Scientist: The target is regulatory protein PaiA from Staphylococcaceae.

Target sequence: MKIVKVTTDDIKELQTISFRTFDDTFREMNHPDNLKDYLNKAFTYDKLQRELEHPNSYFYFLYDNDKVVGYLKLNVGSAQTEDIASDSLEIERLYILKNYQNYGYGKKLMNFAINFAVDENKKSVWLGVWEKNKKAIEFYKRSGFKKVTEHKFQMGDETQTDIIMAHSLK

Starting minibinder: MLMYASKKVRELREMFERERIRSFYEEAGGDKERALELILQVMEELAEEYELSSEEYTYFMKKGHSIYEKVLNTFN

Here is the predicted structure of the unmutated complex.
């Protein structure tokens, strides 16, 4: 298996895996037609091109033979979605196609991200996760992450809690 | 990474408090479907203005659609 940097030549394949992974994730939350409409607006060629061209964002594909089965989006500096820690790496996206889960591919992408941070002399790696995503939280804990803070905010009449987890690099 | 709301998304959601949703409802003359359409239109404009990434956009629009429809359904 290999992990290869994504470039603008790969935009169509990035669209495909992004659409599939988000579709799998959000299918139960809405009517299928509504979800596809939002996904089509979210993963346009122009949006993905701008994300790929950001100098502080890095995308990687995970290949199983010649098939893209997962991908990773890593952010440093100004590309990060919030200010959690100085000299840090954010894992913004880590996705594996549903049919390829439980083969250790998530661990391979996570180890790659941690090694990227070490090679870039970062002091930590961090990510955000919804508190109710217990499976992901357990995976991150097994990967050496621990909760460092949380965000509570209103969504209509409900309160949502997101957890920020970090892995310290010494 | 799923369902995590970035700082941009959290800030945008704070702009859609219950009283703001009520103002859309009143602007629509009590038509909940029309009110929701107006809310979603403003959300699209804000998503563009704040330059939401593909993941941020999907999360903001998808969750907002569901949540604000529920709020509208509480009005008489």
């Amino acid at each position: 298996m290999k992990i290869v940097k994504v470039t603008t030549d790969d935009i169509k394949e990035l669209q495909t895996i992004s659409f599939r992974t988000f579709d799998d994730t959000f299918r139960e939350m809405n009517h299928p037609d509504n979800l596809k409409d939002y996904l089509n607006k979210a993963f346009t060629y122009d949006k993905l091109q701008r994300e790929l061209e950001h100098p502080n964002s890095y995308f990687y594909f995970l290949y199983d033979n010649d098939k893209v089965v997962g991908y990773l989006k890593l952010n440093v500096g100004s590309a990060q979605t919030e200010d959690i820690a100085s000299d840090s790496l954010e894992i913004e996206r880590l996705y594996i196609l549903k049919n390829y889960q439980n083969y250790g591919y998530g661990k391979k992408l996570m180890n790659f991200a941690i090694n990227f941070a070490v090679d870039e002399n970062k002091k930590s790696v961090w990510l955000g996760v919804w508190e109710k995503n217990k499976k992901a939280i357990e995976f991150y804990k097994r990967s050496g992450f621990k909760k460092v803070t949380e965000h509570k905010f209103q969504m209509g009449d409900e309160t949502q809690t997101d957890i920020i987890m970090a892995h310290s690099l010494k | 990474m799923l369902m995590y709301a970035s700082k941009k998304v959290r800030e945008l959601r704070e702009m859609f408090e219950r009283e703001r949703i009520r103002s859309f409802y009143e602007e629509a003359g009590g038509d909940k479907e029309r009110a929701l359409e107006l809310i979603l239109q403003v959300m699209e404009e804000l998503a563009e203005e704040y330059e939401l990434s593909s993941e941020e956009y999907t999360y903001f629009m998808k969750k907002g659609h569901s949540i604000y429809e529920k709020v509208l359904n509480t009005f008489n």

Colleague: Every structure and outcome we discuss is a prediction, with no binding measurements behind it.

Scientist: What does Leu40Gln do, in the binder's third helix?

Colleague: Predicted binding is weaker, so the starting design remains the running best. The leucine only grazes target Tyr38, and the glutamine variant cannot be placed reliably. So light a contact explains little, though a polar residue might disturb the binder's own packing.

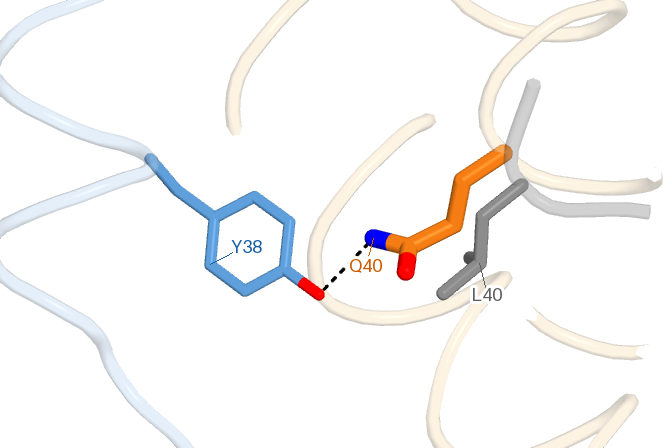
Leu40Gln near target Tyr38, with the old side chain gray, the new one orange and target residues blue. These views use one predicted model apiece and draw its polar contacts as dashes; some don't hold up in repeat predictions, and the text doesn't count them.

Scientist: And Leu40Met, with Ser53His in a loop and Ile67Phe in the fourth helix?

Colleague: The modelled interface deteriorates, and none is kept. Binder Ile67 originally rests against target Met155, while binder Leu40 and Ser53 only brush the target. With no dependable pose for the variant, the cause stays open.

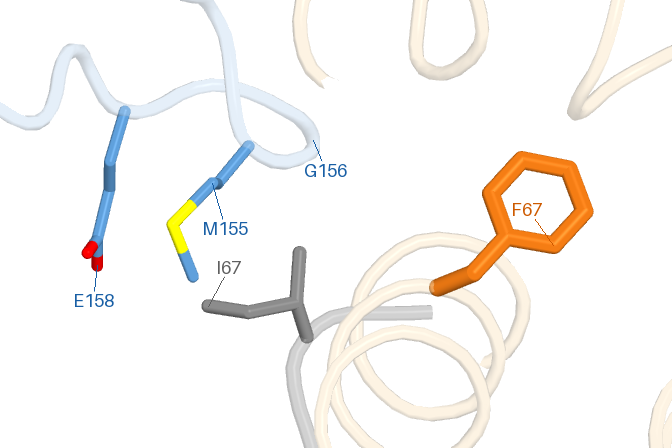
Ile67Phe laid onto the earlier pose, beside target Met155, Gly156 and Glu158.

Scientist: What about Lys62Val, in the fourth helix?

Colleague: Predicted binding is much stronger, and this becomes the running best. Lysine lies against target Met29 and Leu35, whereas valine nestles among target Phe26, Pro32, Leu35 and Tyr38. That largely nonpolar patch probably suits a compact hydrophobic side chain better than a long, charged one. Elsewhere, binder Leu2 and Ser66 gain hydrogen bonds to the backbones of target Trp130 and Asn30, respectively.

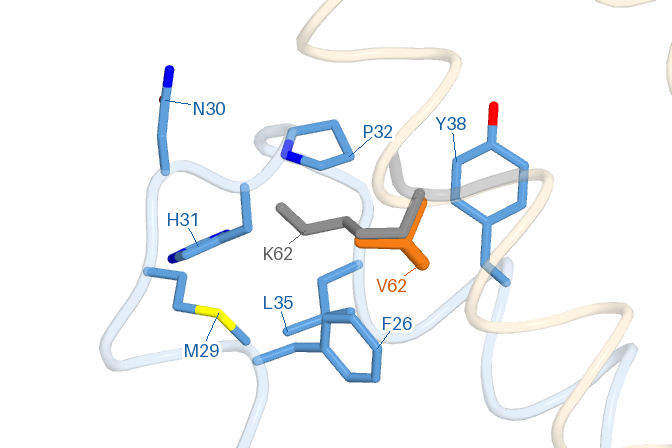
Lys62Val among target Phe26, Met29, Pro32, Leu35 and Tyr38.

Scientist: Suppose we add Leu2Met in the N-terminal loop, with Tyr57Gln and Val62Leu in the fourth helix?

Colleague: The modelled interface deteriorates sharply, so the running best stands. Binder Met2 loses leucine's packing against target Glu92 and Tyr140, along with the backbone bond to Trp130. Binder Gln57 keeps target Ala42 but gives up Tyr38 and Lys41. Binder Leu62 touches the same residues as valine, which hints that the trouble lies elsewhere, though no mutation is isolated.

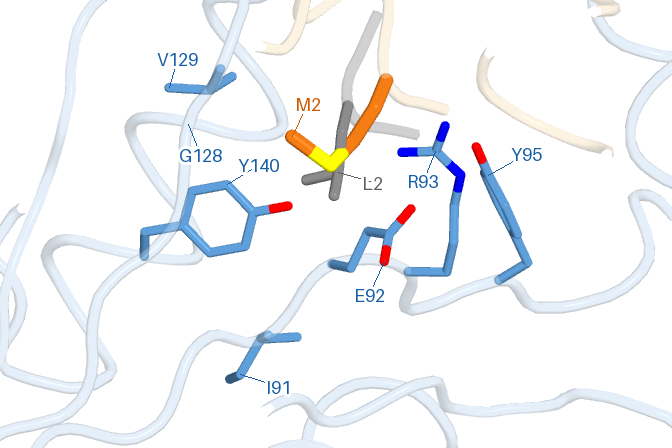
Leu2Met with target Glu92, Tyr95, Gly128 and Tyr140.

Scientist: How do Tyr4Trp, Tyr57Glu and Ser66Phe fare together?

Colleague: They give weaker predicted binding and are dropped. Binder Trp4 lacks tyrosine's hydrogen bond to target Glu82, and binder Phe66 touches target Asn30 without serine's hydrogen bond. Binder Glu57 trades packing against target Tyr38 and Lys41 for a salt bridge to Lys47. The backbone bond to target Trp130 also goes, and the new contacts apparently fail to compensate.

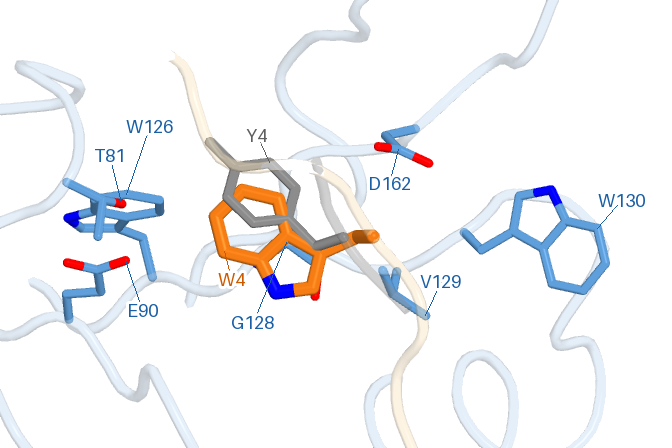
Tyr4Trp beside target Gly128, Val129, Trp130 and Asp162.

Scientist: What happens with Leu52Glu alone, in the loop before the fourth helix?

Colleague: Predicted binding is far weaker, so leucine stays. Its backbone hydrogen-bonds to target Lys47, and the variant has no trustworthy placement. Glutamate could make that same backbone bond, so the contact doesn't explain the loss. Perhaps leucine helps hold the loop in shape.

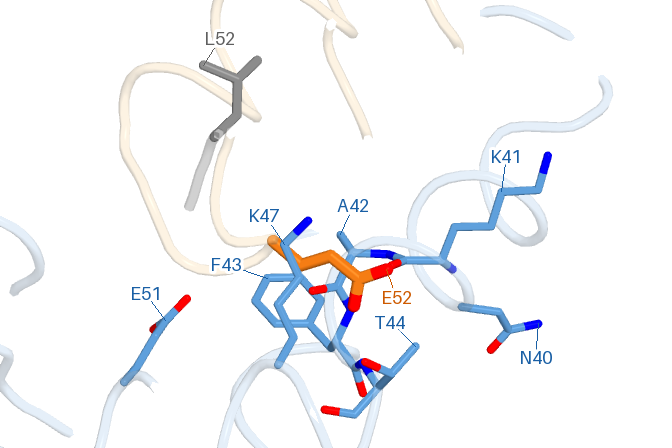
Leu52Glu superimposed on the earlier pose, near target Lys47 and Glu51.

Scientist: Take Glu44Lys in the third helix, with Glu55Asp and Tyr57Arg in the fourth.

Colleague: The modelled interface deteriorates severely, and the set is discarded. Binder Glu44 and Glu55 ordinarily form salt bridges with target Lys41 and Arg93, respectively, and binder Tyr57 lies against target Tyr38, Lys41 and Ala42. None of the replacements holds a steady contact. New positive charges near target Lys41 could be repelled, but this step cannot separate the causes.

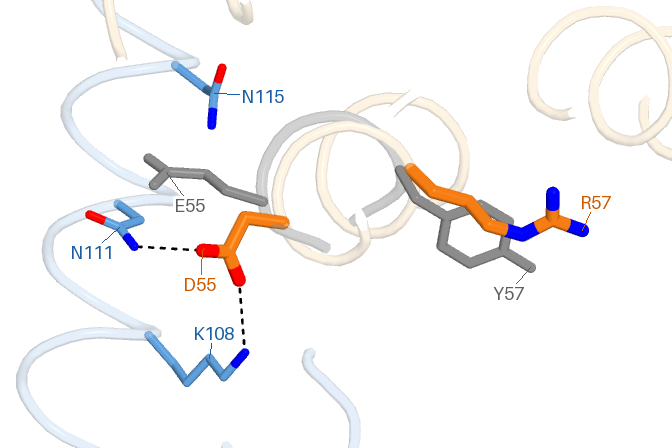
Glu55Asp and Tyr57Arg, with the old binder laid onto the new pose, near target Lys108, Asn111 and Asn115.

Scientist: And Met1Gln, Leu52Lys and Tyr68Phe?

Colleague: Much weaker predicted binding rules them out. In the running best, binder Met1 touches target Thr25 and Tyr95, binder Leu52 bonds to target Lys47, and binder Tyr68 meets target Gly156. The variant's pose is too uncertain for comparison, although a charge at binder position 52 again accompanies a large loss.

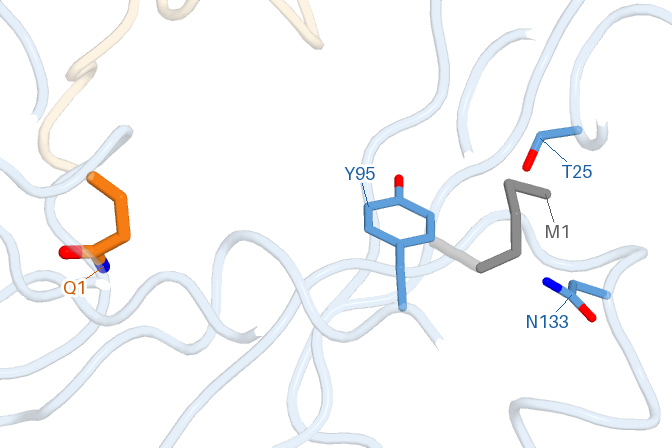
Met1Gln overlaid on the earlier pose, with target Thr25, Tyr95 and Asn133.

Scientist: What of Leu2Asn and Tyr4Ala, plus Arg13Met in the first helix?

Colleague: The modelled interface improves, and all three join Lys62Val in the running best. Binder Asn2 hydrogen-bonds to target Tyr140 and the backbone of Gly128, while its own backbone bonds to target Tyr95 in place of Trp130. Binder Ala4 loses the bond to target Glu82 but still fits against Gly128 and Asp162. Binder Met13, like arginine, rests on target Phe153 and Met155, a nonpolar surface that may prefer an uncharged partner. The asparagine's amide plausibly helps too, but the credit belongs to the set.

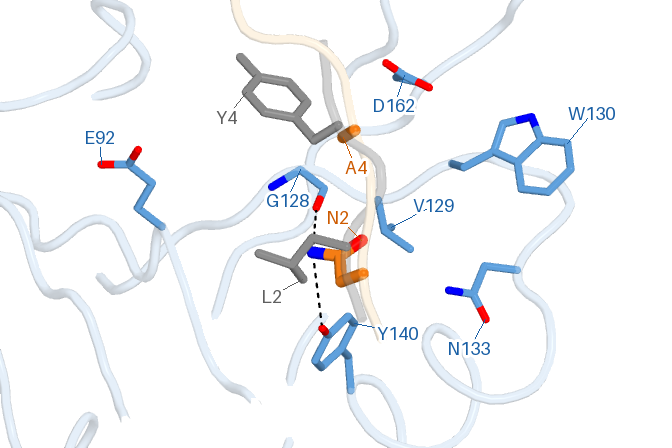
Leu2Asn and Tyr4Ala with target Gly128, Val129, Tyr140 and Asp162.

Scientist: How does Glu17Pro do, in the loop after the first helix?

Colleague: Predicted binding is weaker, and glutamate is retained. Neither residue has a lasting contact with the target, yet binder Asn2 loses its hold on target Val129 and Tyr140. Proline restricts the backbone, so the effect may be indirect.

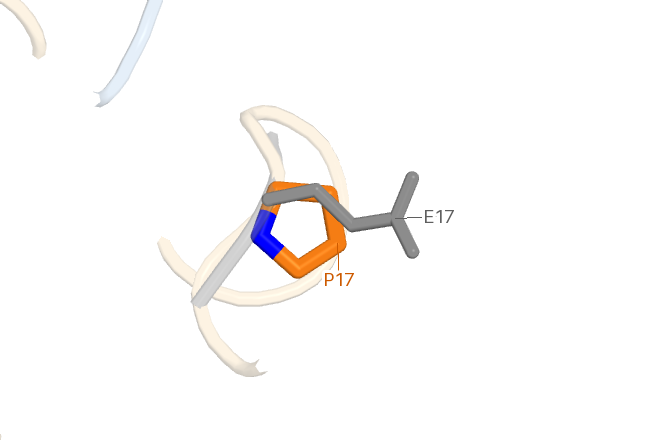
Glu17Pro, with no target residue close enough to draw.

Scientist: What does Val62Ser give?

Colleague: With serine the modelled interface deteriorates, so valine stays. Serine keeps target Phe26 but no longer reaches Leu35 or Tyr38, and binder Asn2 loses contacts too. A small polar side chain probably covers this hydrophobic patch poorly.

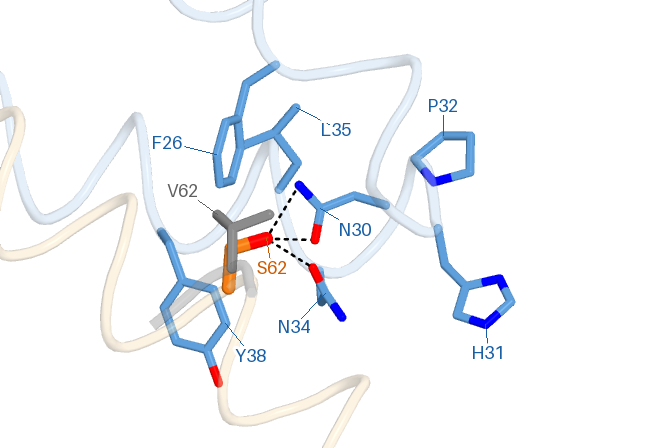
Val62Ser among target Phe26, Leu35 and Tyr38.

Scientist: And Tyr68Val, further along the fourth helix?

Colleague: Predicted binding is essentially unchanged, and the running best keeps tyrosine. Its contact with target Gly156 gives way to valine's glancing touch on Met155. The aromatic ring seems to contribute little here.

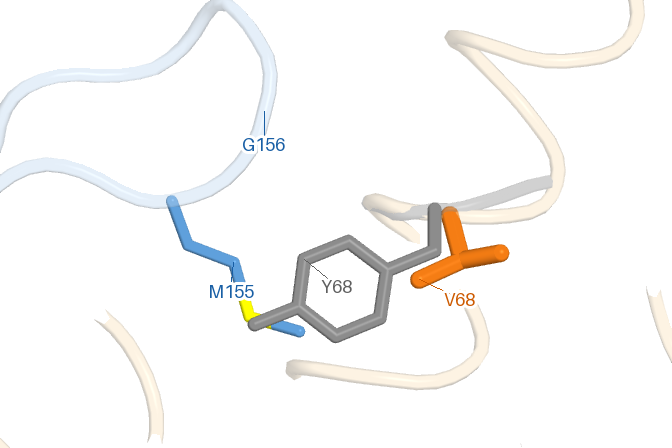
Tyr68Val beside target Met155 and Gly156.

Scientist: What follows from Glu44Arg with Ser54Ala and Glu55Phe, at the start of the fourth helix?

Colleague: Weaker predicted binding, so none carries forward. Binder Arg44 puts a positive charge beside target Lys41, replacing a salt bridge. Binder Phe55 still touches target Phe22 but loses the salt bridge to Arg93 and the hydrogen bond to Tyr95. Binder Ala54 gives up serine's side-chain hydrogen bonds. The lost charge pairing is a plausible cause, though it isn't isolated.

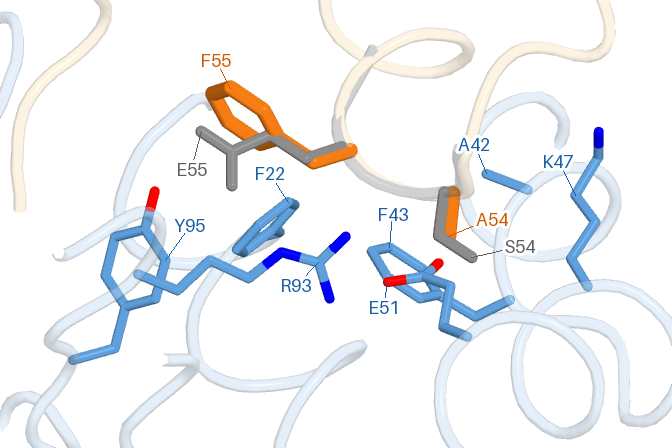
Ser54Ala and Glu55Phe with target Phe22, Ala42, Glu51, Arg93 and Tyr95.

Scientist: Consider Met3Phe and Ala5Ser in the N-terminal loop, with Thr58Leu in the fourth helix.

Colleague: The modelled interface is about as good as before, and the running best stands. Binder Leu58 keeps target Phe22 and Phe26 and also reaches Tyr38, Leu39, Ala42 and Phe43. Binder Ser5 adds a hydrogen bond to target Asp162, while binder Phe3 keeps target Phe22 and Phe26 but loses Thr25. The extra contacts bring no net gain, perhaps because losses offset them.

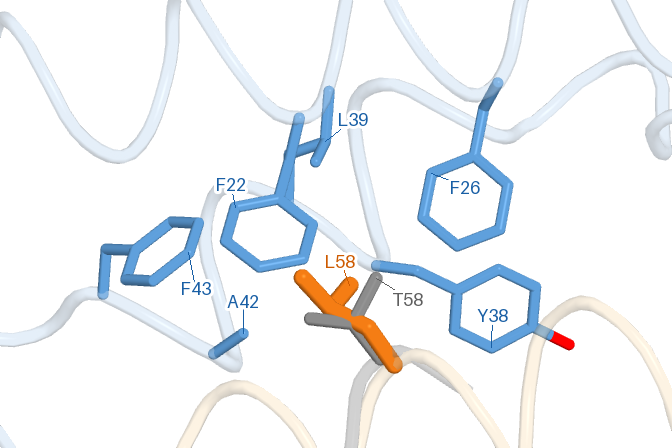
Thr58Leu among target Phe22, Phe26, Tyr38, Leu39, Ala42 and Phe43.

Scientist: What about Ser54Ala by itself?

Colleague: Predicted binding holds level, and serine stays. Alanine loses the hydroxyl's bonds to target Glu51 and the backbone of Ala42, but retains packing against Ala42 and Phe43 and its own backbone bond to Glu51. The hydroxyl looks dispensable, which points toward Glu44Arg, Glu55Phe or both in the earlier loss.

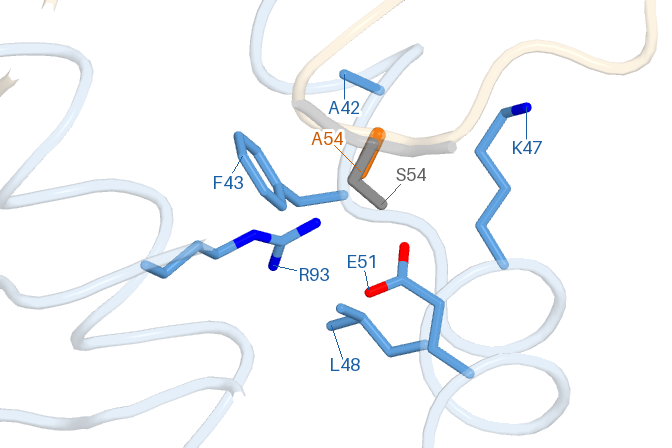
Ser54Ala near target Ala42, Phe43 and Glu51.

Scientist: And Ser54Ala combined with Glu55Thr and Thr58Ala?

Colleague: There is little change in predicted binding, so these aren't adopted. Binder Thr55 loses the bond to target Tyr95, but touches Phe22 and Phe43 and replaces the Arg93 salt bridge with a hydrogen bond. It also removes a negative charge near target Glu92, which may compensate. Binder Ala58 keeps target Phe22 without Phe26, and binder Ala54 retains its backbone bond to target Glu51.

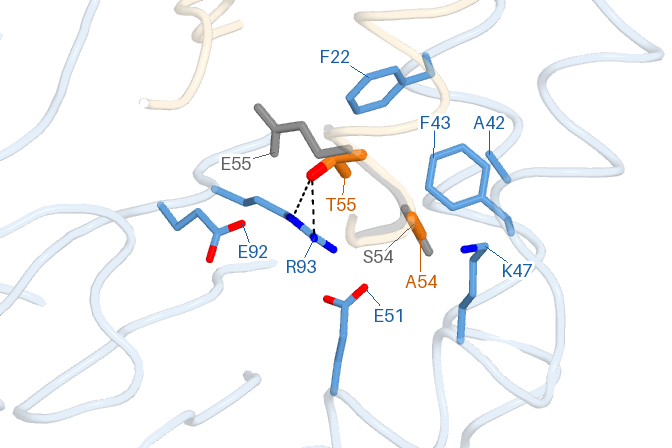
Ser54Ala and Glu55Thr with target Phe22, Phe43, Glu51, Glu92 and Arg93.

Scientist: How about Asn2Phe, Val62Glu and Ser66Glu?

Colleague: The modelled interface deteriorates greatly, and the running best stands. Binder Phe2 lies against target Thr25, Trp130 and Asn133 without asparagine's hydrogen bonds. Binder Glu62 leaves target Phe26, Leu35 and Tyr38 for Leu39, and binder Glu66 loses even serine's faint touch on the target loop around Asn30. Charge at the hydrophobic patch and lost hydrogen bonds could both contribute.

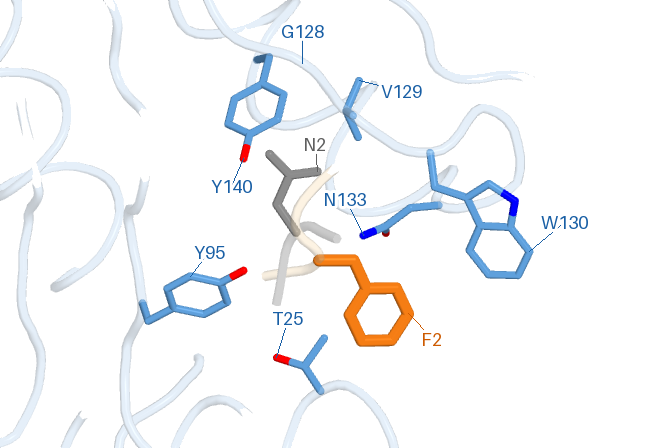
Asn2Phe with target Thr25, Tyr95, Trp130, Asn133 and Tyr140.

Scientist: Which design is best overall?

Colleague: The one carrying Leu2Asn, Tyr4Ala, Arg13Met and Lys62Val, whose predicted binding is much stronger than the starting design's and whose interface is confidently modelled.

Its sequence: MNMAASKKVRELMEMFERERIRSFYEEAGGDKERALELILQVMEELAEEYELSSEEYTYFMVKGHSIYEKVLNTFN

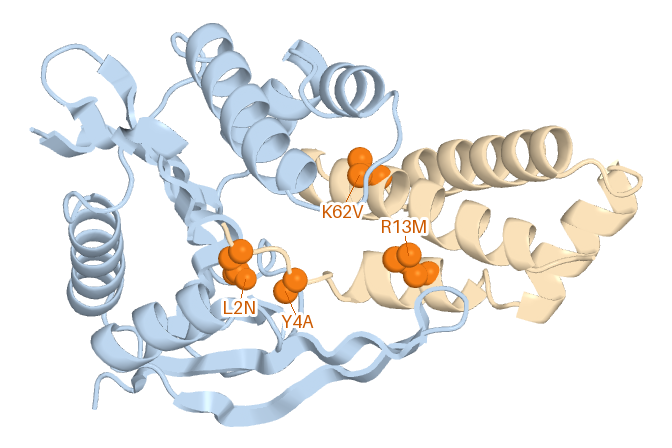
The final complex, with the target pale blue, the binder pale orange and side chains that differ from the start as orange spheres.

Scientist: So what does this target want from a binder?

Colleague: Most clearly, the predictions favor a compact hydrophobic residue at binder position 62, against target Phe26, Leu35 and Tyr38, where valine beats both lysine and serine. As a group, they also favor a hydrogen-bonding Asn2 and small Ala4 in the binder, along the target strand around Gly128, and a nonpolar binder Met13 over target Phe153 and Met155.

They support keeping binder Glu44 opposite target Lys41, an aromatic binder Tyr57 against target Tyr38, and a polar partner for target Arg93 at binder position 55, either glutamate or threonine, although that evidence comes from combined mutations. Binder positions 54, 58 and 68 appear more tolerant.

In the binder, the predictions argue against charge at position 52, polar or charged residues at 62, glutamine at 40 and proline at 17. Less certainly, they also disfavor positive charge facing target Lys41.